The target is a DUF4864 domain-containing protein from Paracoccaceae.

Target sequence: MKQIILAILIVVGMSARDANADEARNMAVENVITRQIEAFRADDVERAFEFASPTIQRIFRNPQVFGHMVQHGYPMVWRAGDVEFLELRMVDGQLKQKVGIRDTTGDTHLLDYHMIKQDGTWKINGVELLKLPGMAV

Starting binder: MKVEVDFGDLELSEEEREKIEDRVEEIAEIVAEAKRDEIEEGPDGLTFTIKIEKVSPVDGGYLVKVKEAKLKSGGLVISITLPFFLVPQ

Predicted complex (target, then binder):
Amino acid sequence: MKQIILAILIVVGMSARDANADEARNMAVENVITRQIEAFRADDVERAFEFASPTIQRIFRNPQVFGHMVQHGYPMVWRAGDVEFLELRMVDGQLKQKVGIRDTTGDTHLLDYHMIKQDGTWKINGVELLKLPGMAV
Amino acid sequence: MKVEVDFGDLELSEEEREKIEDRVEEIAEIVAEAKRDEIEEGPDGLTFTIKIEKVSPVDGGYLVKVKEAKLKSGGLVISITLPFFLVPQ
């Protein structure tokens, strides 16, 4: 009984530590994406722009141009309905978060958020629109 | 650096083509700087290539939808994720 209790504590301690590390990373990435989406909903393009990587900020120059691009190129992100975080994986040294977003018409879009870590903070370095499996003409 | 813009079969005015090309030249320099640790300029220099899928008028300019963007040096090729950009009027 004493040895069984000790073995259980060791397993629980290791699992709790690993789960906390994975959960902290996953939450940090999800939090960045969620906060940018919330900023768009609030018409706060200045705040939304802060979550973009330095490269994206240079390409789009300022929050107003960035927000205008998102409004027209990514309307499902500009006014997102339900957001579902899917697979998070490393691809060629870049962390990618797959996200399902339901738009205001009820249609579902699949996106791939390309994440980089800059000075200890996760930033969005690109968003790729993906085709849904089984969507054919 | 060489910048190659492929408009495909799009019917664009000369003014539209020039504005998009100027914007792409700016973007190419930014991308090359961002990727300097991943791809080095070889003896033939860097080439940024971009294929344009669609150009749509929007408030304040044009929304450009990108089919493909690549940064090349010799035999090395990096794909660039840039599905959209704006060209202001």
């Amino acid at each position: 009984m004493k040895q069984i209790i000790l073995a259980i504590l060791i397993v629980v301690g290791m699992s709790a530590r690993d789960a906390n590390a994975d959960e902290a990373r996953n939450m940090a990435v999800e939090n960045v994406i969620t906060r940018q989406i919330e900023a768009f909903r609030a018409d706060d393009v200045e705040r939304a722009f802060e979550f973009a990587s330095p490269t994206i900020q240079r390409i789009f120059r300022n929050p107003q141009v960035f927000g205008h691009m998102v409004q027209h190129g990514y309307p499902m992100v500009w006014r997102a309905g339900d957001v579902e975080f899917l697979e998070l994986r490393m691809v060629d040294g870049q962390l990618k978060q797959k996200v399902g977003i339901r738009d205001t018409t009820g249609d579902t879009h699949l996106l791939d958020y390309h994440m980089i870590k800059q000075d200890g903070t996760w930033k969005i370095n690109g968003v790729e629109l993906l085709k849904l499996p089984g969507m054919a003409v | 650096m060489k910048v190659e813009v492929d408009f495909g079969d799009l019917e664009l005015s000369e003014e539209e083509r020039e504005k998009i090309e100027d914007r792409v030249e700016e973007i190419a320099e930014i991308v090359a700087e961002a990727k300097r640790d991943e791809i080095e300029e070889g003896p033939d220099g860097l080439t940024f290539t971009i294929k344009i899928e669609k150009v749509s008028p929007v408030d304040g300019g044009y929304l450009v939808k990108v089919k493909e963007a690549k940064l090349k040096s010799g035999g090395l090729v990096i794909s660039i994720t840039l599905p959209f950009f704006l060209v202001p009027q």

All structures and outcomes here are computed rather than measured, so real binding may differ.

## Variant 1: R23M

Problem: Binder R23, in the first helix, hydrogen-bonds to the backbone of target I59 and sits near target R61. What does R23M do?

Solution: It is predicted to strengthen binding. M23 gives up the hydrogen bond and only grazes R61, so the gain probably comes from removing repulsion between two positive charges. This becomes the incumbent, the best design so far and the base for further replacements.

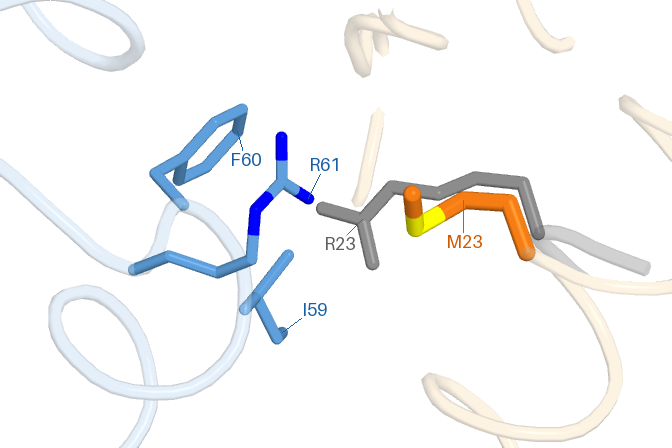
R23M near target I59, F60 and R61, with the old side chain gray, the new one orange and target residues blue. These views use one predicted model apiece and draw its polar contacts as dashes; the text goes by what most predictions agree on, which may be fewer bonds.

## Variant 2: I27L + F84L

Problem: Binder I27 rests against target I59, while strand residue F84 contacts target M69, G73, Y74 and L129. How does I27L + F84L fare?

Solution: Computed binding goes down sharply, and the incumbent stays. L27 still meets I59, but L84 misses L129, and binder E33 loses its salt bridge to target R58. Leucine may underfill the ring's space, though either replacement could be responsible.

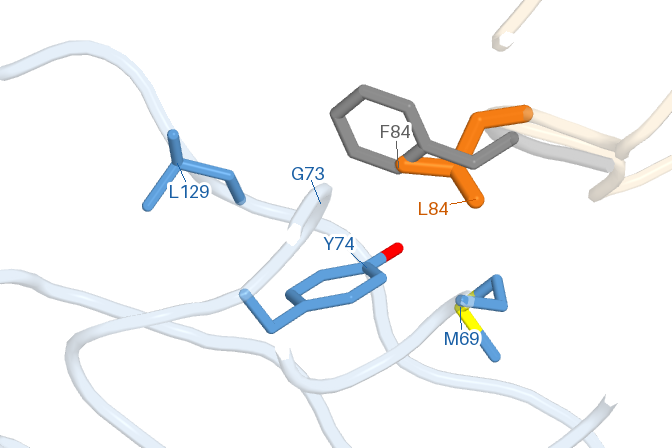
F84L with target M69, G73, Y74 and L129.

## Variant 3: S56K + G61Y + P83Q

Problem: Binder strand residues S56 and G61 make no lasting target contact, and loop residue P83 skims target Y74, V127 and E128. What follows from S56K + G61Y + P83Q?

Solution: Computed binding goes up, and all three are carried forward. Y61 lies against target V65 and H68. Q83 packs against target E128 and L129 and hydrogen-bonds to Y74 and the L129 backbone, while K56 stays clear. These gains apparently outweigh the contacts lost by binder D59, L82 and F84.

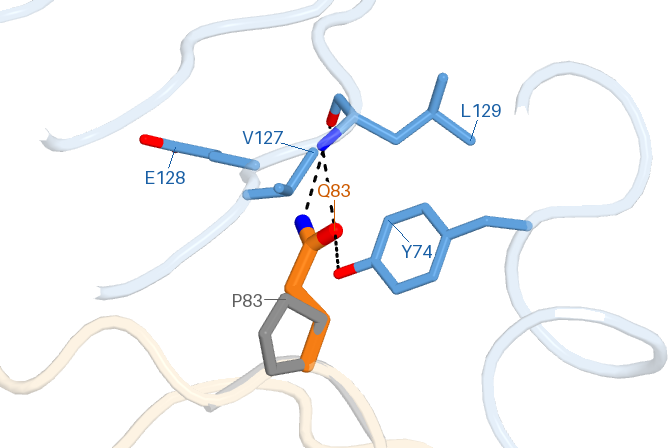
P83Q with target Y74, V127, E128 and L129.

## Variant 4: E14D

Problem: Binder E14, in the first helix, has no regular target partner. Does E14D matter?

Solution: Computed binding is essentially unchanged, so the incumbent stays. D14 keeps the charge and likewise stays off the target. Binder V58 picks up target H68, without evident benefit.

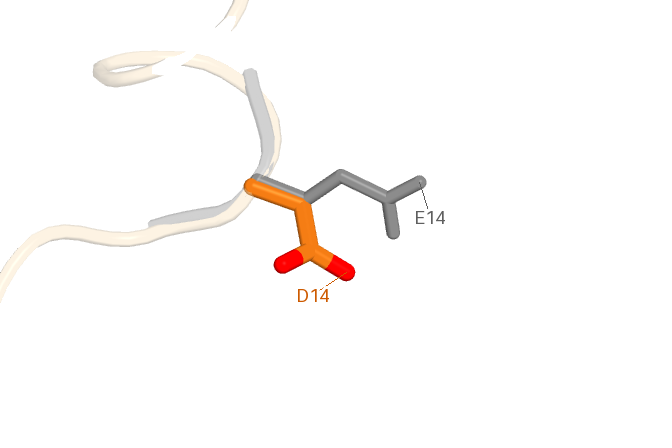
E14D, with no target residue close enough to draw.

## Variant 5: S79N + T81P + Q83P

Problem: Binder S79 is off the interface, loop residue T81 packs and hydrogen-bonds with target H114, and Q83 bonds to target Y74 and L129. What about S79N + T81P + Q83P?

Solution: The set is predicted to weaken binding greatly and is dropped. N79 makes no contact, P81 meets target H114 and G126, and P83 meets target V127. Proline cannot donate hydrogen bonds, so losing those of Q83 is a plausible cause. Binder E26 also loses its salt bridge to target R61.

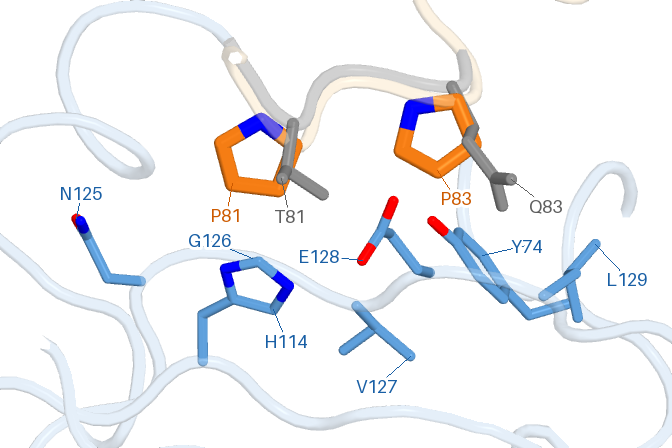
Q83P and T81P with target Y74, H114 and N125 through L129.

## Variant 6: Y61H

Problem: Binder Y61 lies against target V65 and H68. What happens with Y61H?

Solution: Computed binding goes down steeply, so tyrosine stays. The binder shifts position, and H61 keeps only H68. The smaller, more polar ring may suit this patch less well, although the shift makes the cause hard to place.

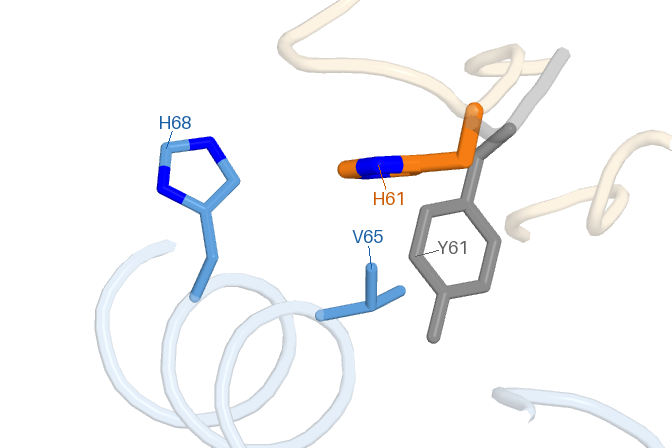
Y61H with target V65 and H68, the old binder overlaid on the new pose.

## Variant 7: E26D + E33W

Problem: Binder helix residues E26 and E33 form salt bridges with target R61 and R58, respectively. What is the effect of E26D + E33W?

Solution: The pair is predicted to weaken binding considerably and is discarded. Both bridges vanish: D26 is presumably too short to reach, and uncharged W33 only brushes R58.

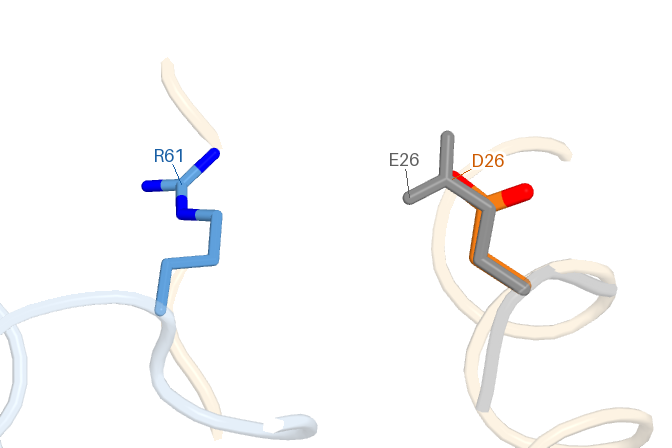
E26D with target R61.

## Variant 8: F84M

Problem: Binder F84 now sits against target M69, G73 and Y74. How does F84M compare?

Solution: Computed binding goes down, and F84 is retained. M84 touches the same residues, so the contacts alone don't explain it. A flat, rigid ring may fit here more snugly than a flexible chain.

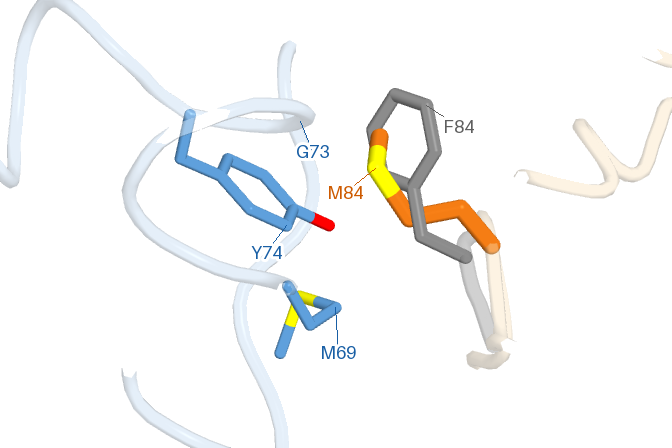
F84M with target M69, G73 and Y74.

## Variant 9: T81H + Q83T + P88E

Problem: Binder T81 hydrogen-bonds to target H114, Q83 bonds to target Y74 and L129, and P88 has no settled contact. What does T81H + Q83T + P88E do?

Solution: It is predicted to weaken binding, and the incumbent stands. H81 meets H114 without a hydrogen bond, T83 bonds to the target V127 backbone instead, and E88 scarcely reaches target R61. Threonine may be too short to stand in for glutamine, though its effect is not isolated.

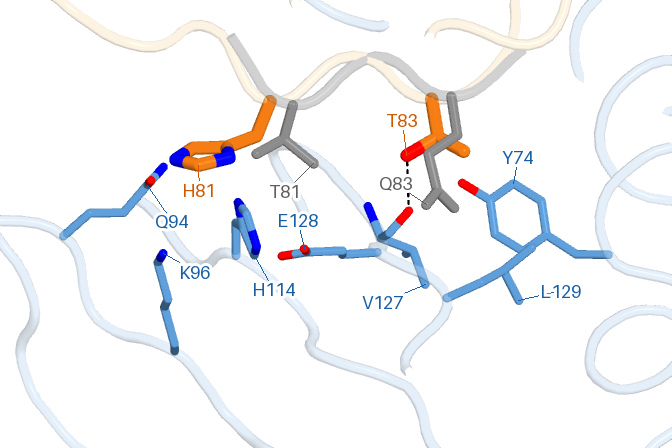
T81H and Q83T with target Y74, Q94, K96, H114 and V127 through L129.

## Variant 10: Q83Y

Problem: Binder Q83 packs against target E128 and L129 and bonds to Y74 and the L129 backbone. What comes of Q83Y?

Solution: Computed binding goes down, so glutamine stays. Y83 lies on target V127 and E128 and hydrogen-bonds to E128, while binder V58 gains a backbone bond to target H68. These seem a poor trade for the glutamine amide's two bonds.

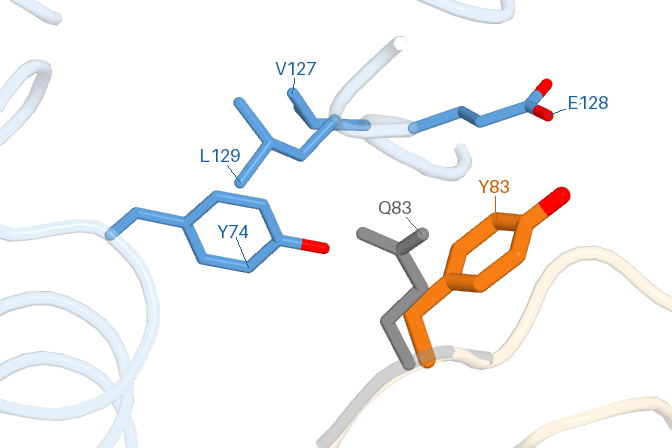
Q83Y with target Y74, V127, E128 and L129.

## Variant 11: I30L + L63M + Q83N

Problem: Binder helix residue I30 contacts target R58 and I59, strand residue L63 contacts target H72, and Q83 bonds to target Y74 and L129. How does I30L + L63M + Q83N fare?

Solution: The trio is predicted to weaken binding severely and is set aside. No reliable binding arrangement emerges, so new contacts cannot be read. Each replacement is chemically conservative, which suggests that shape or reach matters at one or more of these positions.

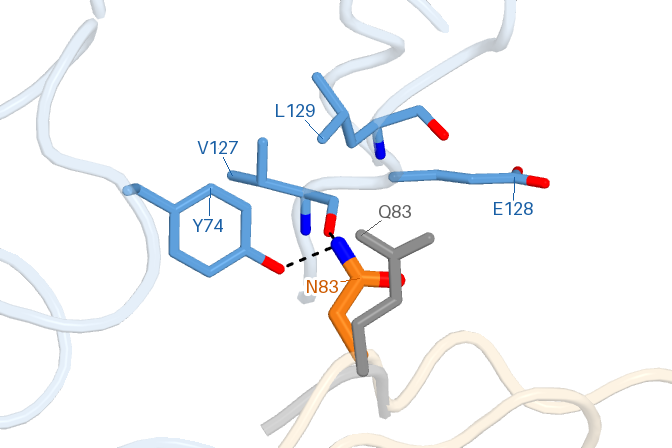
Q83N with target Y74, V127, E128 and L129.

## Variant 12: E26K + D59Q + F84L

Problem: Binder E26 pairs with target R61, loop residue D59 hydrogen-bonds to target H72, and F84 contacts target M69, G73 and Y74. What about E26K + D59Q + F84L?

Solution: Computed binding goes far down, leaving the incumbent in place. The binder's position becomes uncertain. Lysine could repel R61, and leucine removes the ring at 84, but their costs cannot be separated from that of D59Q.

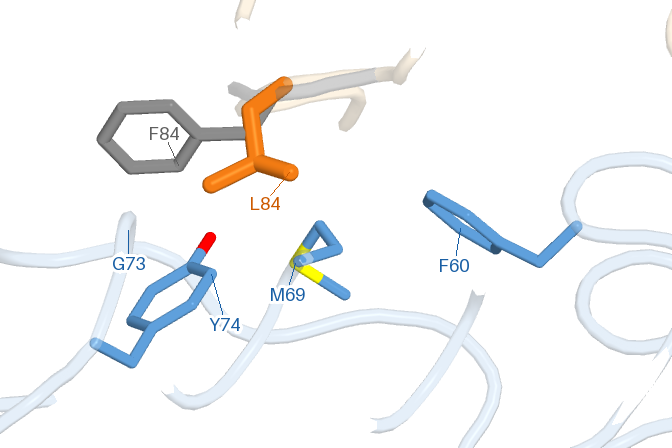
F84L with target F60, M69, G73 and Y74, the variant overlaid on the earlier pose.

## Variant 13: D59F + L63F

Problem: Binder D59 and L63 both meet target H72, by hydrogen bond and by packing. What does D59F + L63F bring?

Solution: It is predicted to weaken binding markedly, and neither is kept. No dependable pose is found. Two large rings may crowd H72, and phenylalanine cannot make aspartate's hydrogen bond.

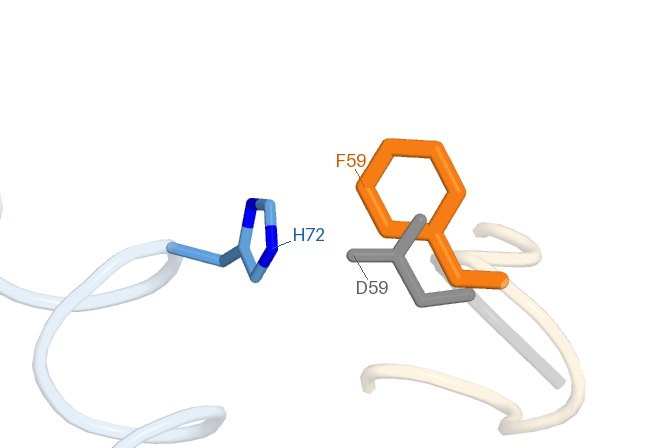
D59F with target H72, the variant overlaid on the earlier pose.

## Variant 14: I30V + E33Q

Problem: Binder I30 rests on target R58 and I59, and E33 forms a salt bridge with R58. How does I30V + E33Q compare?

Solution: Computed binding goes down, and the incumbent holds. V30 keeps both contacts, while neutral Q33 disengages. The lost charge pair is the likelier cause, though valine's smaller size may contribute.

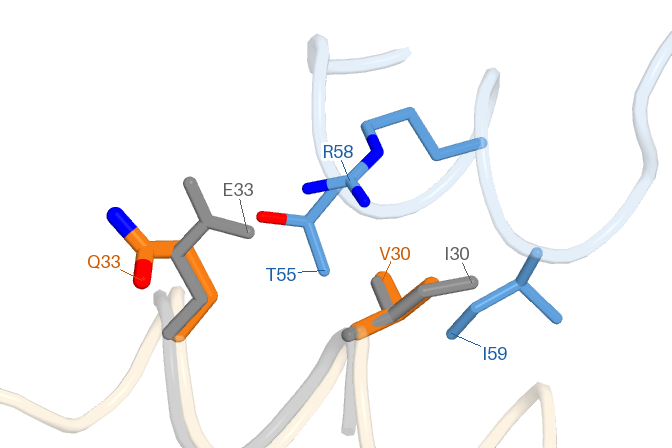
I30V and E33Q with target T55, R58 and I59.

## Variant 15: E26D + E33T + F84E

Problem: Binder E26 and E33 pair with target R61 and R58, and F84 contacts target M69, G73 and Y74. What follows from E26D + E33T + F84E?

Solution: This combination is predicted to weaken binding drastically and is rejected. The binder cannot be placed with confidence. The replacements probably disrupt both salt bridges while pushing a charge into a largely nonpolar patch.

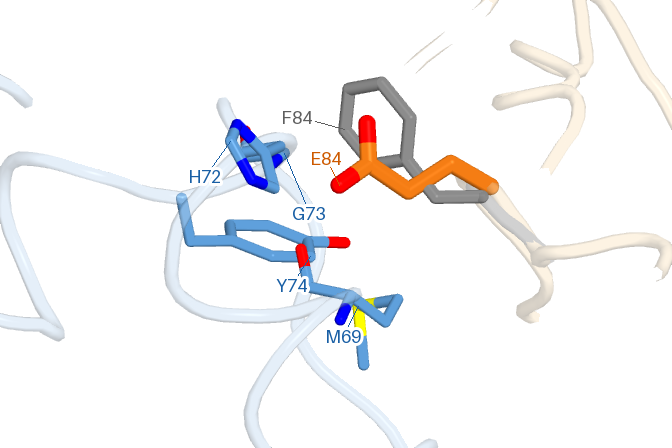
F84E with target M69, H72, G73 and Y74, the variant overlaid on the earlier pose.

## Variant 16: L63F + L86Y

Problem: Binder L63 touches target H72, and strand residue L86 touches target V65, H68 and M69. What happens with L63F + L86Y?

Solution: Computed binding goes down heavily, so both leucines stay. The pose is unresolved, perhaps because aromatic rings are too bulky against this target helix. Both variants containing L63F fare poorly, but neither tests it alone.

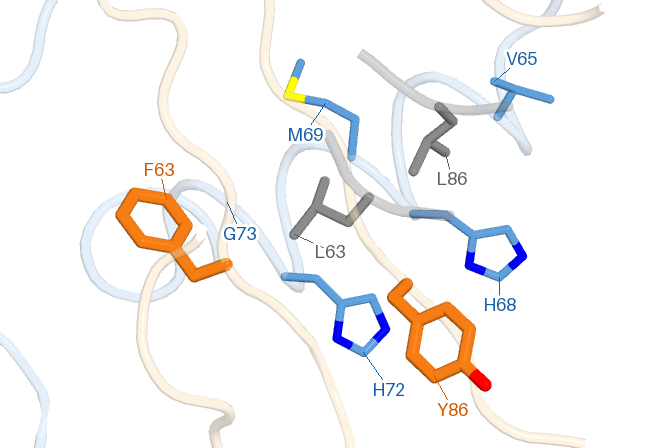
L86Y and L63F with target V65, H68, M69, H72 and G73, the variant overlaid on the earlier pose.

## Variant 17: F84G

Problem: Binder F84 lies on target M69, G73 and Y74. What does F84G do?

Solution: Removing the side chain is predicted to weaken binding greatly, and F84 stays. G84 only grazes target F60 and M69. Binder L63 gains contact with M69, but probably cannot fill the gap left by the ring.

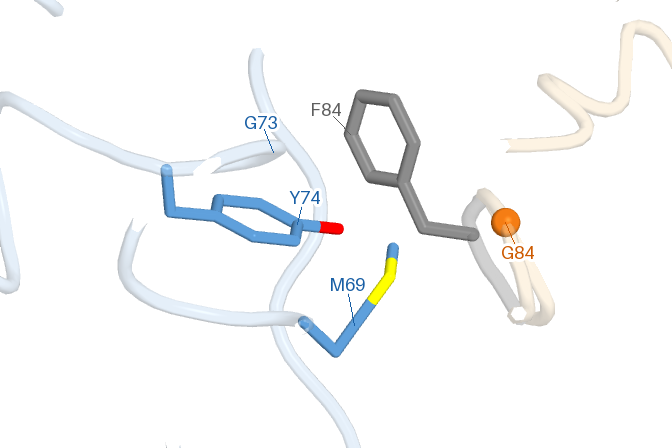
F84G with target M69, G73 and Y74.

## Variant 18: R17K + T81P

Problem: Binder helix residue R17 is off the interface, while T81 packs and hydrogen-bonds with target H114. How does R17K + T81P fare?

Solution: Computed binding goes up, making this the incumbent. K17 stays clear of the target. P81 gives up the hydrogen bond but packs against both H114 and target G126, and may stiffen the loop, so it is the likelier contributor. This also suggests that variant 5 suffered from S79N or Q83P rather than T81P.

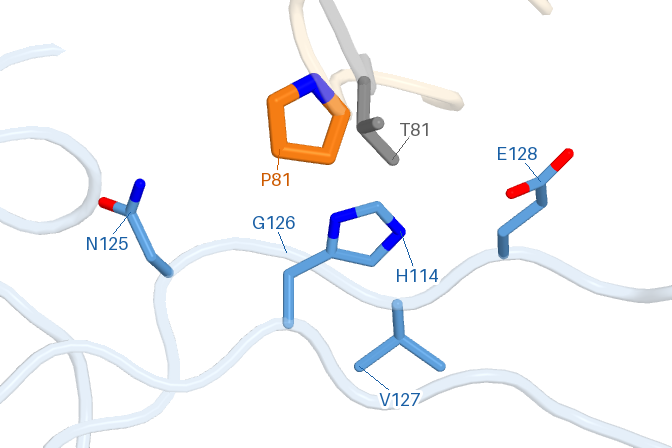
T81P with target H114 and N125 through E128.

## What the target wants

The best design is variant 18, carrying R17K + R23M + S56K + G61Y + T81P + P83Q. It is predicted to bind far more strongly than the start, with a confidently modelled interface.

Final binder: MKVEVDFGDLELSEEEKEKIEDMVEEIAEIVAEAKRDEIEEGPDGLTFTIKIEKVKPVDGYYLVKVKEAKLKSGGLVISIPLQFFLVPQ

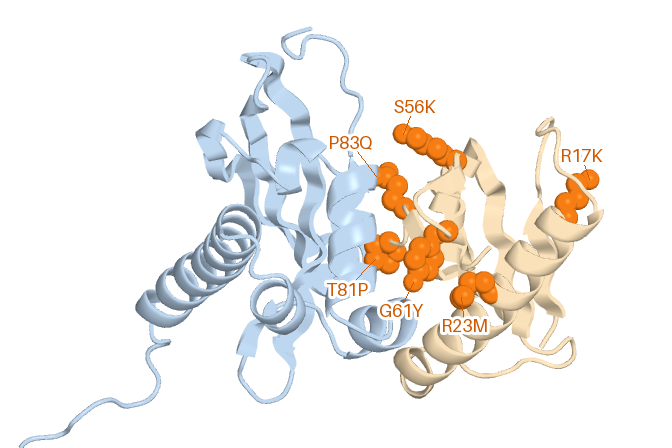
The final complex, with the target pale blue, the binder pale orange and side chains that differ from the start as orange spheres.

The predictions favor a largely nonpolar core, with phenylalanine at binder position 84 against target M69, G73 and Y74. Beside it, binder L63 and L86 pack on the target helix from V65 to H72, and tyrosine does much better than histidine at binder position 61, against target H68. Binder I27, I30 and A34 cover target T55, R58 and I59, and binder F85 meets target F60.

In the binder loop, they favor glutamine at 83, bonded to the target L129 backbone, and probably proline at 81. Glutamates at binder positions 26 and 33 look worth keeping, though they were only replaced in combinations and their salt bridges are not evident in the final model.

The predictions argue against positive charge facing target R61, a smaller or more flexible side chain at binder position 84 and, more tentatively, bulky rings at binder positions 59, 63 and 86.